The starting design is a 125-residue nanobody set against RPABC3 from asterids, a subunit shared by RNA polymerases I, II and III.

Target sequence: MAEFHFDEITKVIGIDDKRYEKVSRIEAQSEDEDVYLELDVHRQLYSMLQGEKYRMVISHTLNSDGSAVTGYISEGKQKSLADKFEYVMHGLLYKMSEDKEKQNDGSNTVKVVVYISFGGLQLMLKGDPLKMYKFRLDQRLFLLLRKI

Starting design: EVQLVESGGRLVRTGGSLRLSCAASGYTSRSYIMGWFRQAPGKEREVVAAILWSVGNTWYADSVKGRFTISRDNAKNTVYLQMNSLKPEDTAVYYCARADFVTPDLPFSPEYNYWGQGTQVTVSS

Folding the sequences together gives this model.
Amino acid sequence: MAEFHFDEITKVIGIDDKRYEKVSRIEAQSEDEDVYLELDVHRQLYSMLQGEKYRMVISHTLNSDGSAVTGYISEGKQKSLADKFEYVMHGLLYKMSEDKEKQNDGSNTVKVVVYISFGGLQLMLKGDPLKMYKFRLDQRLFLLLRKI
Amino acid sequence: EVQLVESGGRLVRTGGSLRLSCAASGYTSRSYIMGWFRQAPGKEREVVAAILWSVGNTWYADSVKGRFTISRDNAKNTVYLQMNSLKPEDTAVYYCARADFVTPDLPFSPEYNYWGQGTQVTVSS
């Protein structure tokens, strides 16, 4: 069975189109609000609008059966994970950290923060440790998006 | 294995129109980028137009905006380049290409994994 590093439905809560000419910076949040992210997308090829929901998957492989093959699909049974999505980037997880967040009652929660670079387009993903436990520094990962 | 085959290149007069086709063998995908490139004699290969297959959004080089249109036909697994108002400067070998992933680099040359063999377009004055 395929085993993803991340698989969430996220809602776009902000868009910054002014910082770069060809890139939109997307701010999004999971439905249960335990995941927050900022993502750069190629503005002209993939248009994301505030309020829209997207399934975001992060995986070490494009094979839907979990095998470790990158970039190419053999003929025959065509079972690329990418066939189920609209927009795919491939990048490197280059930084991990923890973030302590104060609650209204004065307690702290700990979130895991990962940074992935897709040739210069960035993802910052901050989430509950239970959703983030598969991420490791220096992993090469695919990011896959589909509008819901 | 993906293979790309271009067709439709020929001699046309200045101001004329021509449609190029690029047939992909293998299978249909929703997330790949298809592009048209051209290379004139003595010049480097340059990107002309691109389309994200899944949603159909397009990109064009400034030199061809308003004259060229990239489009796709999912049923035929084919991408097209409609070229209107052709100029002698459009004379080149035209290549179809496919990239598996979106990157920030423009033009997209290093990111394309599959290339056709090319089709010659010649625009006479």
């Amino acid at each position: 069975m395929a085993e993803f590093h991340f698989d969430e439905i996220t809602k776009v809560i902000g868009i910054d189109d002014k910082r770069y000419e060809k890139v939109s910076r997307i701010e999004a949040q999971s439905e249960d609000e335990d995941v927050y992210l900022e993502l750069d997308v190629h503005r002209q090829l993939y248009s994301m609008l505030q309020g829209e929901k997207y399934r975001m998957v992060i995986s070490h492989t494009l094979n839907s059966d979990g095998s470790a093959v990158t970039g190419y699909i053999s003929e025959g049974k065509q079972k690329s994970l990418a066939d189920k999505f609209e927009y795919v980037m491939h990048g490197l997880l280059y930084k991990m950290s923890e973030d302590k967040e104060k609650q209204n009652d004065g307690s702290n929660t700990v979130k895991v923060v990962v940074y992935i670079s897709f040739g210069g387009l960035q993802l910052m993903l901050k989430g509950d440790p239970l959703k983030m436990y598969k991420f490791r520094l220096d992993q090469r990962l695919f990011l896959l998006l589909r509008k819901i | 294995e993906v293979q790309l085959v271009e067709s439709g290149g020929r001699l046309v007069r200045t101001g004329g129109s021509l449609r190029l086709s690029c047939a992909a063998s293998g299978y249909t995908s929703r997330s790949y980028i298809m592009g048209w490139f051209r290379q004139a004699p003595g010049k480097e290969r340059e990107v002309v137009a691109a389309i994200l297959w899944s949603v159909g959004n397009t990109w064009y080089a400034d030199s061809v905006k308003g004259r060229f249109t990239i489009s796709r036909d999912n049923a035929k697994n084919t991408v097209y380049l409609q070229m209107n108002s052709l100029k002698p400067e459009d004379t080149a070998v035209y290549y179809c290409a496919r990239a598996d992933f979106v990157t920030p680099d423009l033009p997209f040359s290093p990111e394309y994994n599959y290339w056709g063999q090319g089709t010659q377009v010649t625009v006479s004055s």

Every structure and outcome described here is computed, not measured. Residues are numbered sequentially along each chain, not by an antibody scheme.

All three binding loops meet the target. In CDR1, Y27 rests on target I73, while S29 and S31 hydrogen-bond to target D83 and the A82 backbone, respectively. In CDR2, L52, V55 and W59 cover target Q44, L45 and Y46, and S54 and N57 hydrogen-bond to the target backbone. In CDR3, F101 lies against target L62, V88, H90 and F142, V102 pairs its backbone with that of target V88, and P104 sits by target L121. Each step alters the incumbent, the best design so far.

What happens with R30S and Y32H in CDR1?

R30 grazes target D83 and F85, and Y32 has no lasting contact. The variant scores level with the starting design, which remains the incumbent. S30 hydrogen-bonds to the backbone of target D83, while H32 finds no partner. The new bond may simply replace one to water.

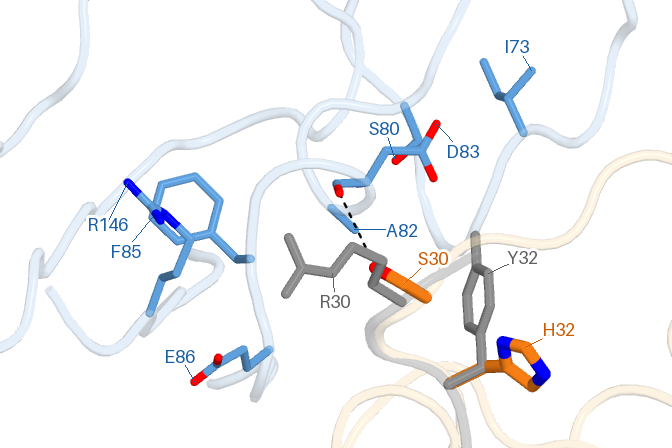
R30S and Y32H near target D83 and F85, with old side chains gray, new ones orange and target residues blue. Only one of the repeated predictions is pictured each time, with dashes for its possible hydrogen bonds; a bond that most other predictions lack is treated as absent in the text.

How does the design respond to S29K and L52H?

S29 hydrogen-bonds to target D83, and L52 lies against target L45 and Y46. The result is a far poorer predicted binder, with no reliable placement on the target. Polar histidine may suit that greasy patch badly, or lysine may lose the serine's short hydrogen bond; this step cannot separate the two.

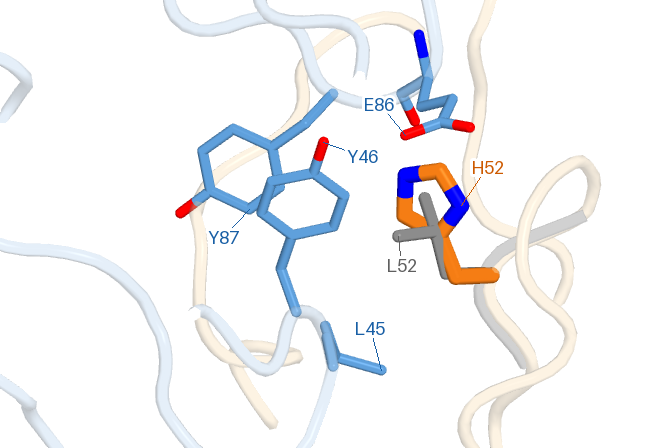
L52H, overlaid on the earlier pose, beside target L45 and Y46.

What do P104A and L106Y do in CDR3?

P104 covers target G119, G120 and L121, and L106 brushes target K22 and H42. Predicted binding is about unchanged, so neither substitution is kept. A104 retains only the contact with G119, and Y106 has no steady partner. The proline ring therefore seems dispensable.

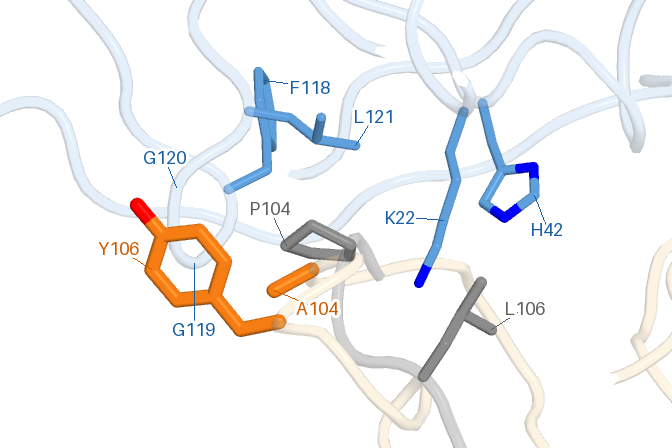
P104A and L106Y with target K22, H42, G119 and L121.

What about L52Y on its own?

L52 contacts the hydrophobic side chains of target L45 and Y46. This variant scores below the incumbent. Y52 keeps L45, trades Y46 for target Y87 and hydrogen-bonds to the backbone of target E86. The added bond apparently does not make up for losing the fit of the smaller leucine.

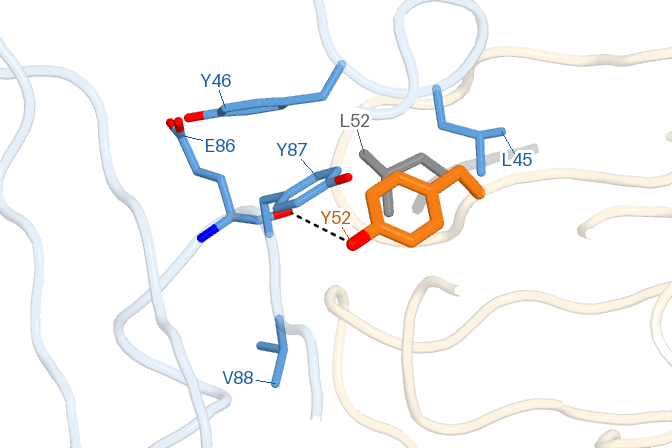
L52Y among target L45, Y46, E86 and Y87.

How do N57F and P104M fare together?

N57 leans on target L45 and hydrogen-bonds to its backbone, while P104 meets target G119 through L121. The pair scores far below the incumbent, and no dependable pose emerges. Phenylalanine cannot make the asparagine's side-chain hydrogen bond, a plausible cause, though the methionine may contribute.

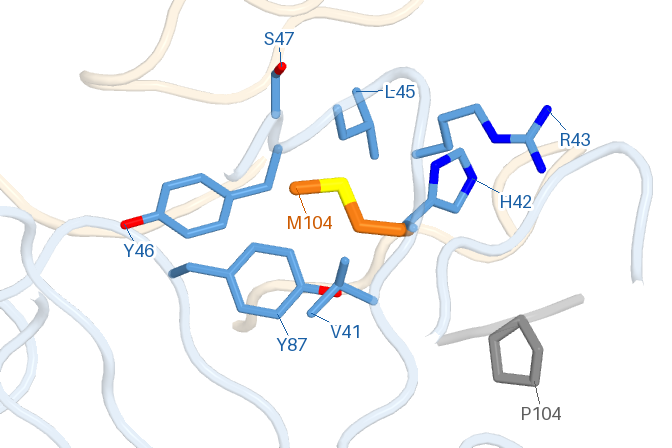
The P104M variant overlaid on the earlier pose, with target H42, L45 and Y87.

What if N57I is combined with V102H?

N57 bonds to the backbone of target L45; V102 sits against target H42 and Y87 and pairs with the V88 backbone. A much poorer predicted binder results, its position uncertain. Isoleucine removes a hydrogen-bonding group, and the larger, polar histidine could disturb the backbone pairing. Either might account for the drop.

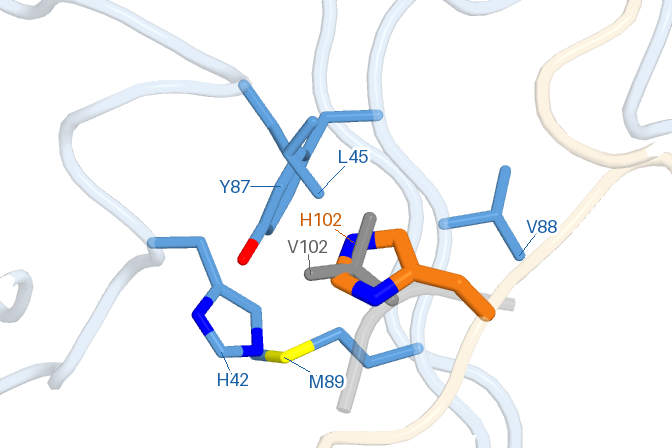
V102H beside target H42, Y87 and V88.

What is the effect of P107D?

P107, in CDR3, makes no steady contact with the target. The variant scores above the starting design and becomes the incumbent. D107 has no steady contact either, but its neighbor L106 now settles against target H42. The benefit is probably indirect, with the loop freer to adjust once the proline is gone.

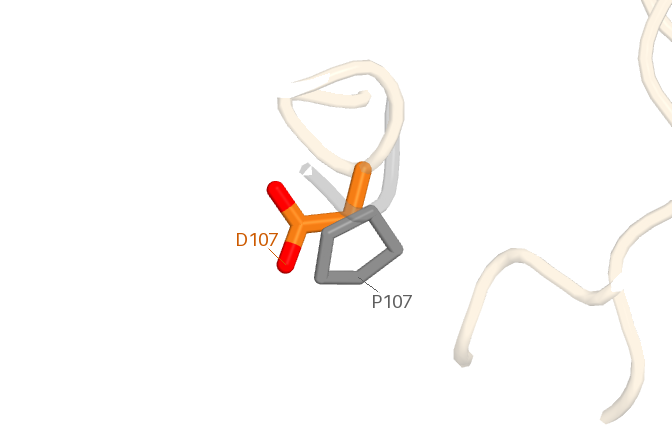
P107D, with no target residue near enough to draw.

How does L52W compare with this incumbent?

Here L52 rests against target L45. With tryptophan, the design scores far lower and cannot be placed with confidence. Taken with L52Y, this suggests limited room at position 52, with the bigger ring costing more.

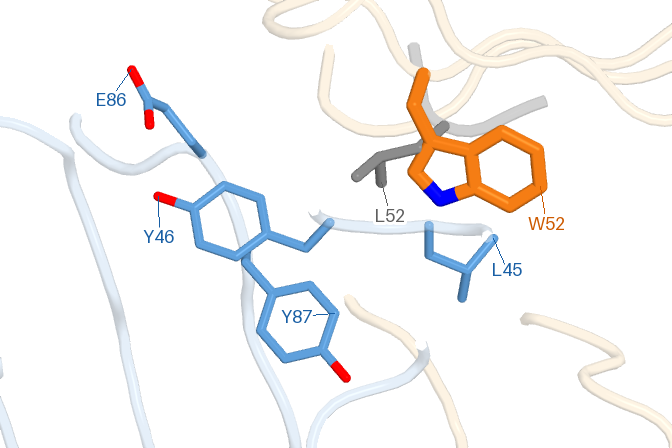
L52W with target L45, Y46, E86 and Y87.

What comes of S31A with D100L?

S31 hydrogen-bonds to the backbone of target A82 and touches target E86, while D100 in CDR3 only skims target V88. This is a better predicted binder, and both substitutions carry forward. A31 gives up the bond but stays against E86, and both L100 and binder F101 now reach target I73. Replacing a charge with a hydrocarbon beside a hydrophobic surface is a likely benefit, although neither substitution is tested alone.

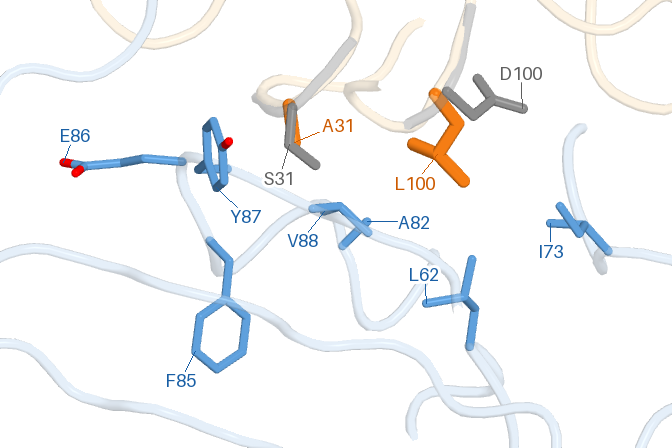
S31A and D100L with target I73, A82, E86 and V88.

What happens when CDR2 takes L52R and S54R?

L52 touches target L45, and S54 nestles against target E86, bonding to its backbone. The variant falls far below the incumbent and has no trustworthy pose. Although E86 is acidic, two long, charged side chains probably fit poorly where leucine and serine make close contacts.

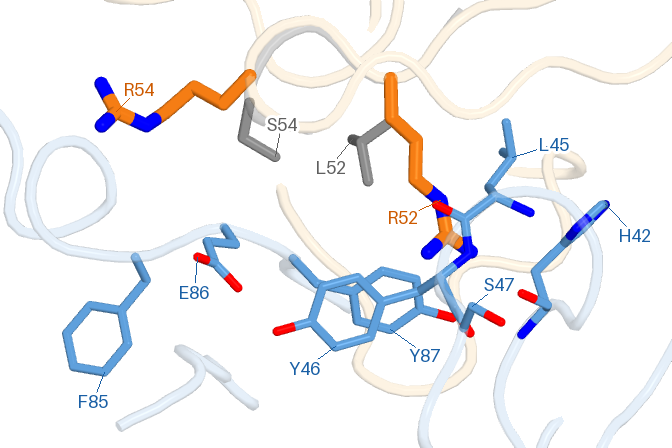
L52R and S54R, overlaid on the earlier pose, near target L45, Y46 and E86.

And S54Y together with F101S?

S54 bonds to the backbone of target E86, and F101 contacts target I73, V88, M89, H90 and F142. The design becomes a far poorer predicted binder, without a settled placement. Serine presumably leaves the broad patch under F101 uncovered, while tyrosine may crowd position 54. Their shares of the loss are unknown.

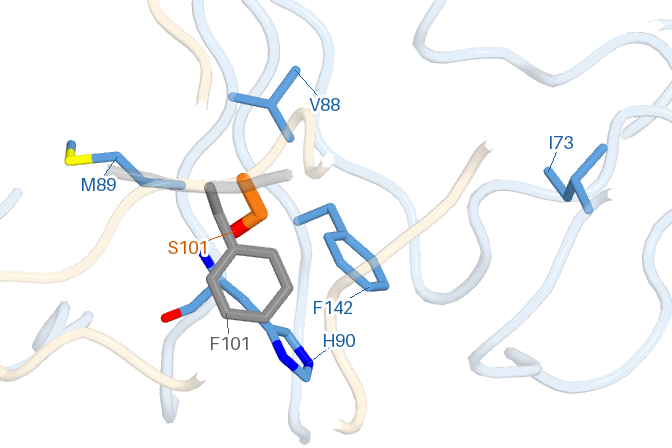
F101S with target I73, V88, M89, H90 and F142.

Where do I33V and P104L lead?

I33 in CDR1 has no steady contact, and P104 lies along target G119, G120 and L121. The pair scores above the incumbent, and both are kept. V33 just reaches target L45, while L104 spans target K22 and L121. Leucine may pack well against L121 and the hydrocarbon stem of K22, but the valine could also contribute.

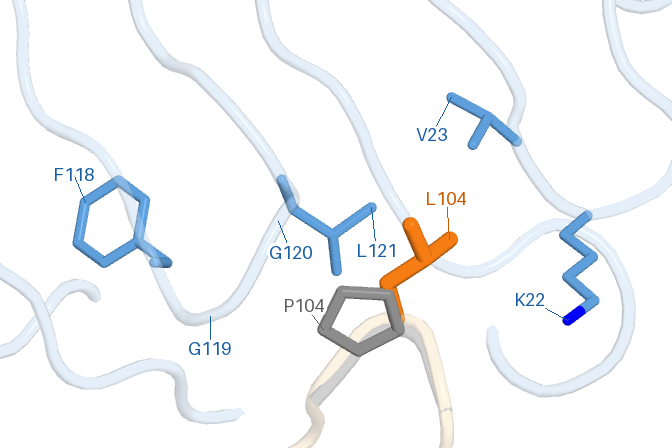
P104L with target K22, G119, G120 and L121.

How do I51F and N57Y affect the design?

Both positions are near target L45: I51 grazes it, and N57 rests on it and bonds to its backbone. The variant scores far below the incumbent, leaving no convincing pose. All three replacements of N57 share this outcome, which suggests that its hydrogen bond matters, though each comes with a second substitution.

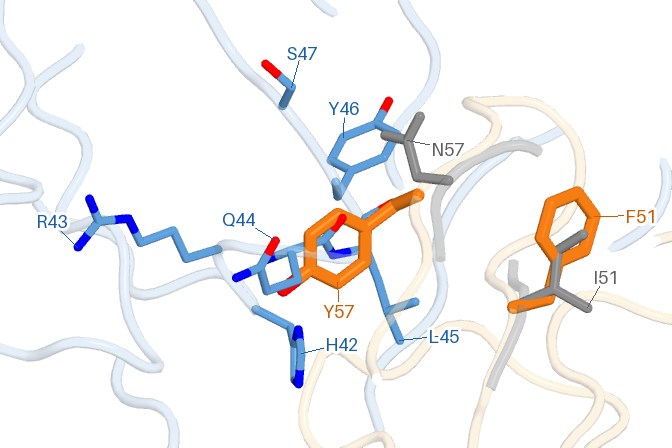
N57Y and I51F, overlaid on the earlier pose, near target Q44, L45 and Y46.

What does E111A do?

E111 in CDR3 makes only glancing contact with target Y72. The alanine variant is a much poorer predicted binder, and its position on the target is unresolved. That faint contact does not explain the loss; the glutamate might support the loop's shape or the binder's charge balance.

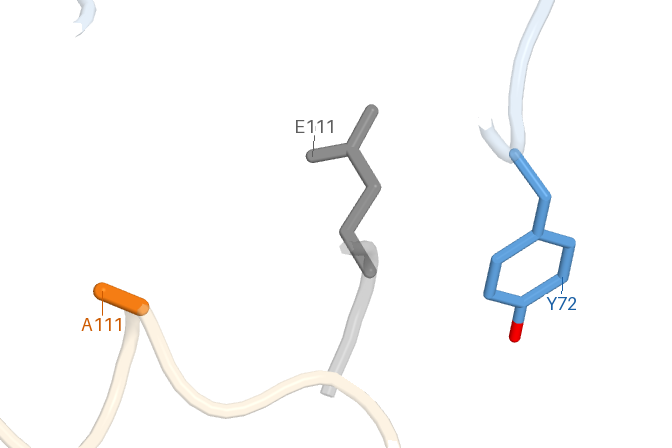
E111A, overlaid on the earlier pose, beside target Y72.

What follows from T103Y and E111Y?

T103 lightly touches target H42 and L121, as E111 does target Y72. Together the substitutions score far below the incumbent. The binder shifts: Y103 meets target F118 and G119, Y111 has no stable partner, and binder Y27 loses a hydrogen bond to target D83. The bulk of Y103 may displace the binder, but E111A suggests that losing the glutamate could be enough.

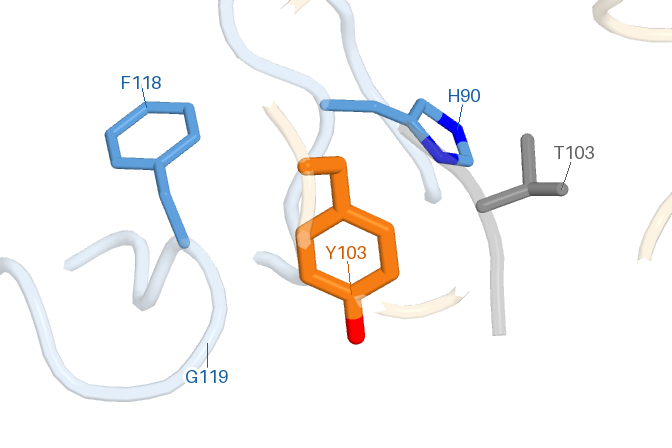
T103Y near target H90, F118 and G119, with the old binder overlaid on the new pose.

How do Y32K and L104I compare?

Y32 has no lasting contact, and L104 lies against target K22 and L121. The variant roughly ties with the incumbent and is not adopted. K32 remains unengaged, I104 keeps both contacts and adds target V23, and binder L100 leaves target I73. Position 104 seems to accept either branched hydrophobic side chain.

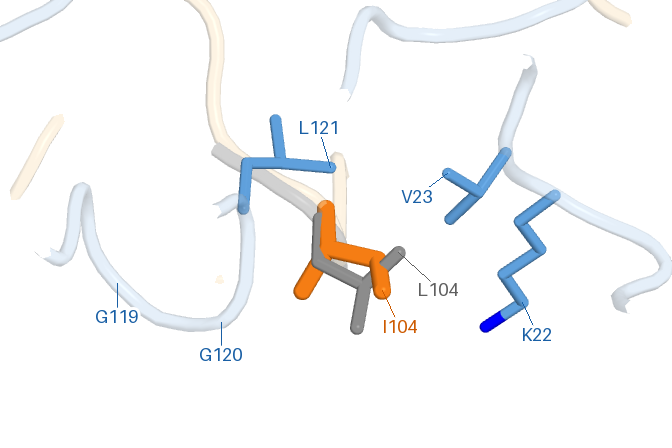
L104I with target K22, V23 and L121.

What is the result of A31T with F101Y?

A31 touches target E86, and F101 sits among target L62, V88, H90 and F142. This step gives a poorer predicted binder. T31 loses E86, and Y101 exchanges L62 for target M89. Binder V102 gains target L45, while L100 loses target I73. The tyrosine hydroxyl may be unwelcome in a largely hydrophobic site, or threonine may be too bulky at position 31.

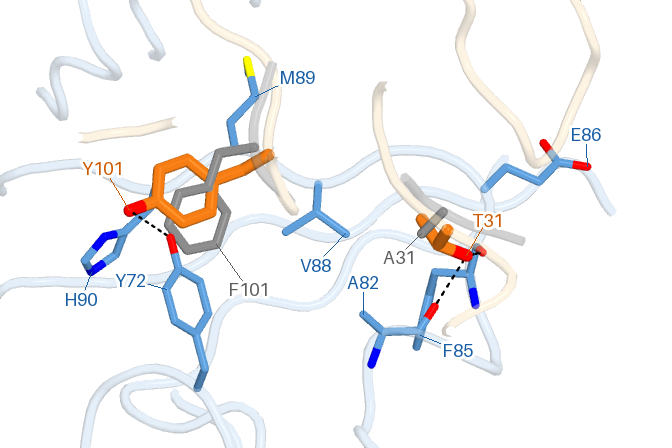
F101Y and A31T with target E86, V88, M89 and H90.

What about N113Q?

N113 in CDR3 has no consistent target contact. The variant scores about the same as the incumbent, which stays. The longer glutamine reaches target Y72, but this contact appears too peripheral to matter.

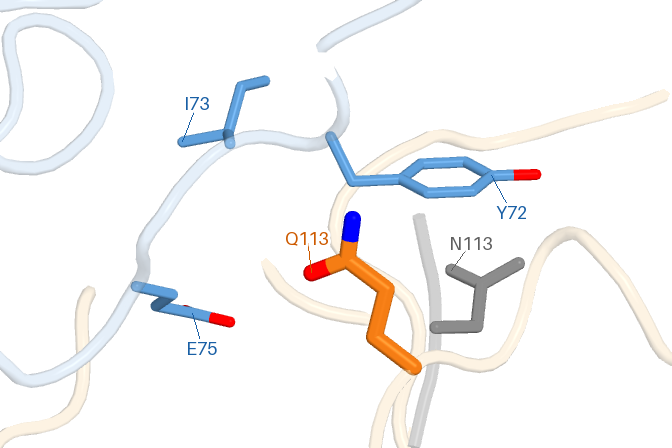
N113Q with target Y72, I73 and E75.

Which design comes out best overall?

It carries S31A, I33V, D100L, P104L and P107D. It is a far better predicted binder than the starting design, and its interface is modelled with confidence.

Final design: EVQLVESGGRLVRTGGSLRLSCAASGYTSRAYVMGWFRQAPGKEREVVAAILWSVGNTWYADSVKGRFTISRDNAKNTVYLQMNSLKPEDTAVYYCARALFVTLDLDFSPEYNYWGQGTQVTVSS

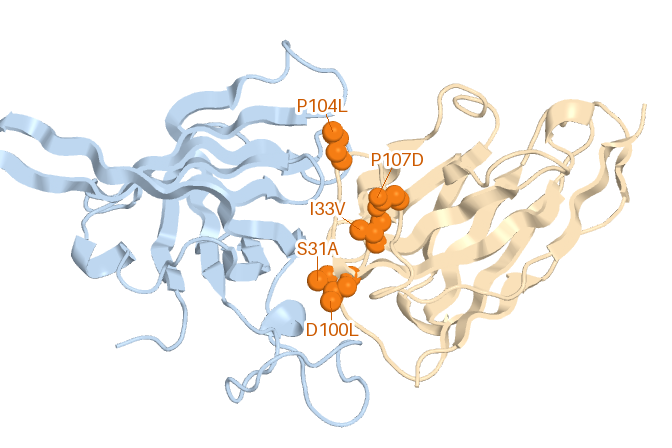
The final complex, with the target pale blue, the binder pale orange and side chains that differ from the start as orange spheres.

What does this target want from a binder?

The predictions favor a hydrophobic CDR3 face: phenylalanine at 101 against target L62, V88, H90 and F142, and valine at 102, paired with the backbone of target V88. Around these, leucine at 100 reaches target I73, leucine or isoleucine at 104 meets target K22 and L121, and L106 covers target H42 and L45. Aspartate is preferred to proline at 107, and glutamate is worth keeping at 111, despite little direct contact. Binder R98 also forms a salt bridge with target E75, though no step tests it.

In CDR2, the favored arrangement is leucine at 52 on target L45 and Y46, with small polar S54 and N57 bonding to the target backbone. In CDR1, Y27 and S29 hydrogen-bond to target D83, and a small residue at 31 fits against target E86.

The predictions argue against large rings at 52 and, on the weaker evidence of paired substitutions, against charge at 52, bulk at 54, or replacing N57, F101 or V102. An added hydrogen bond or contact does not by itself make a better predicted binder.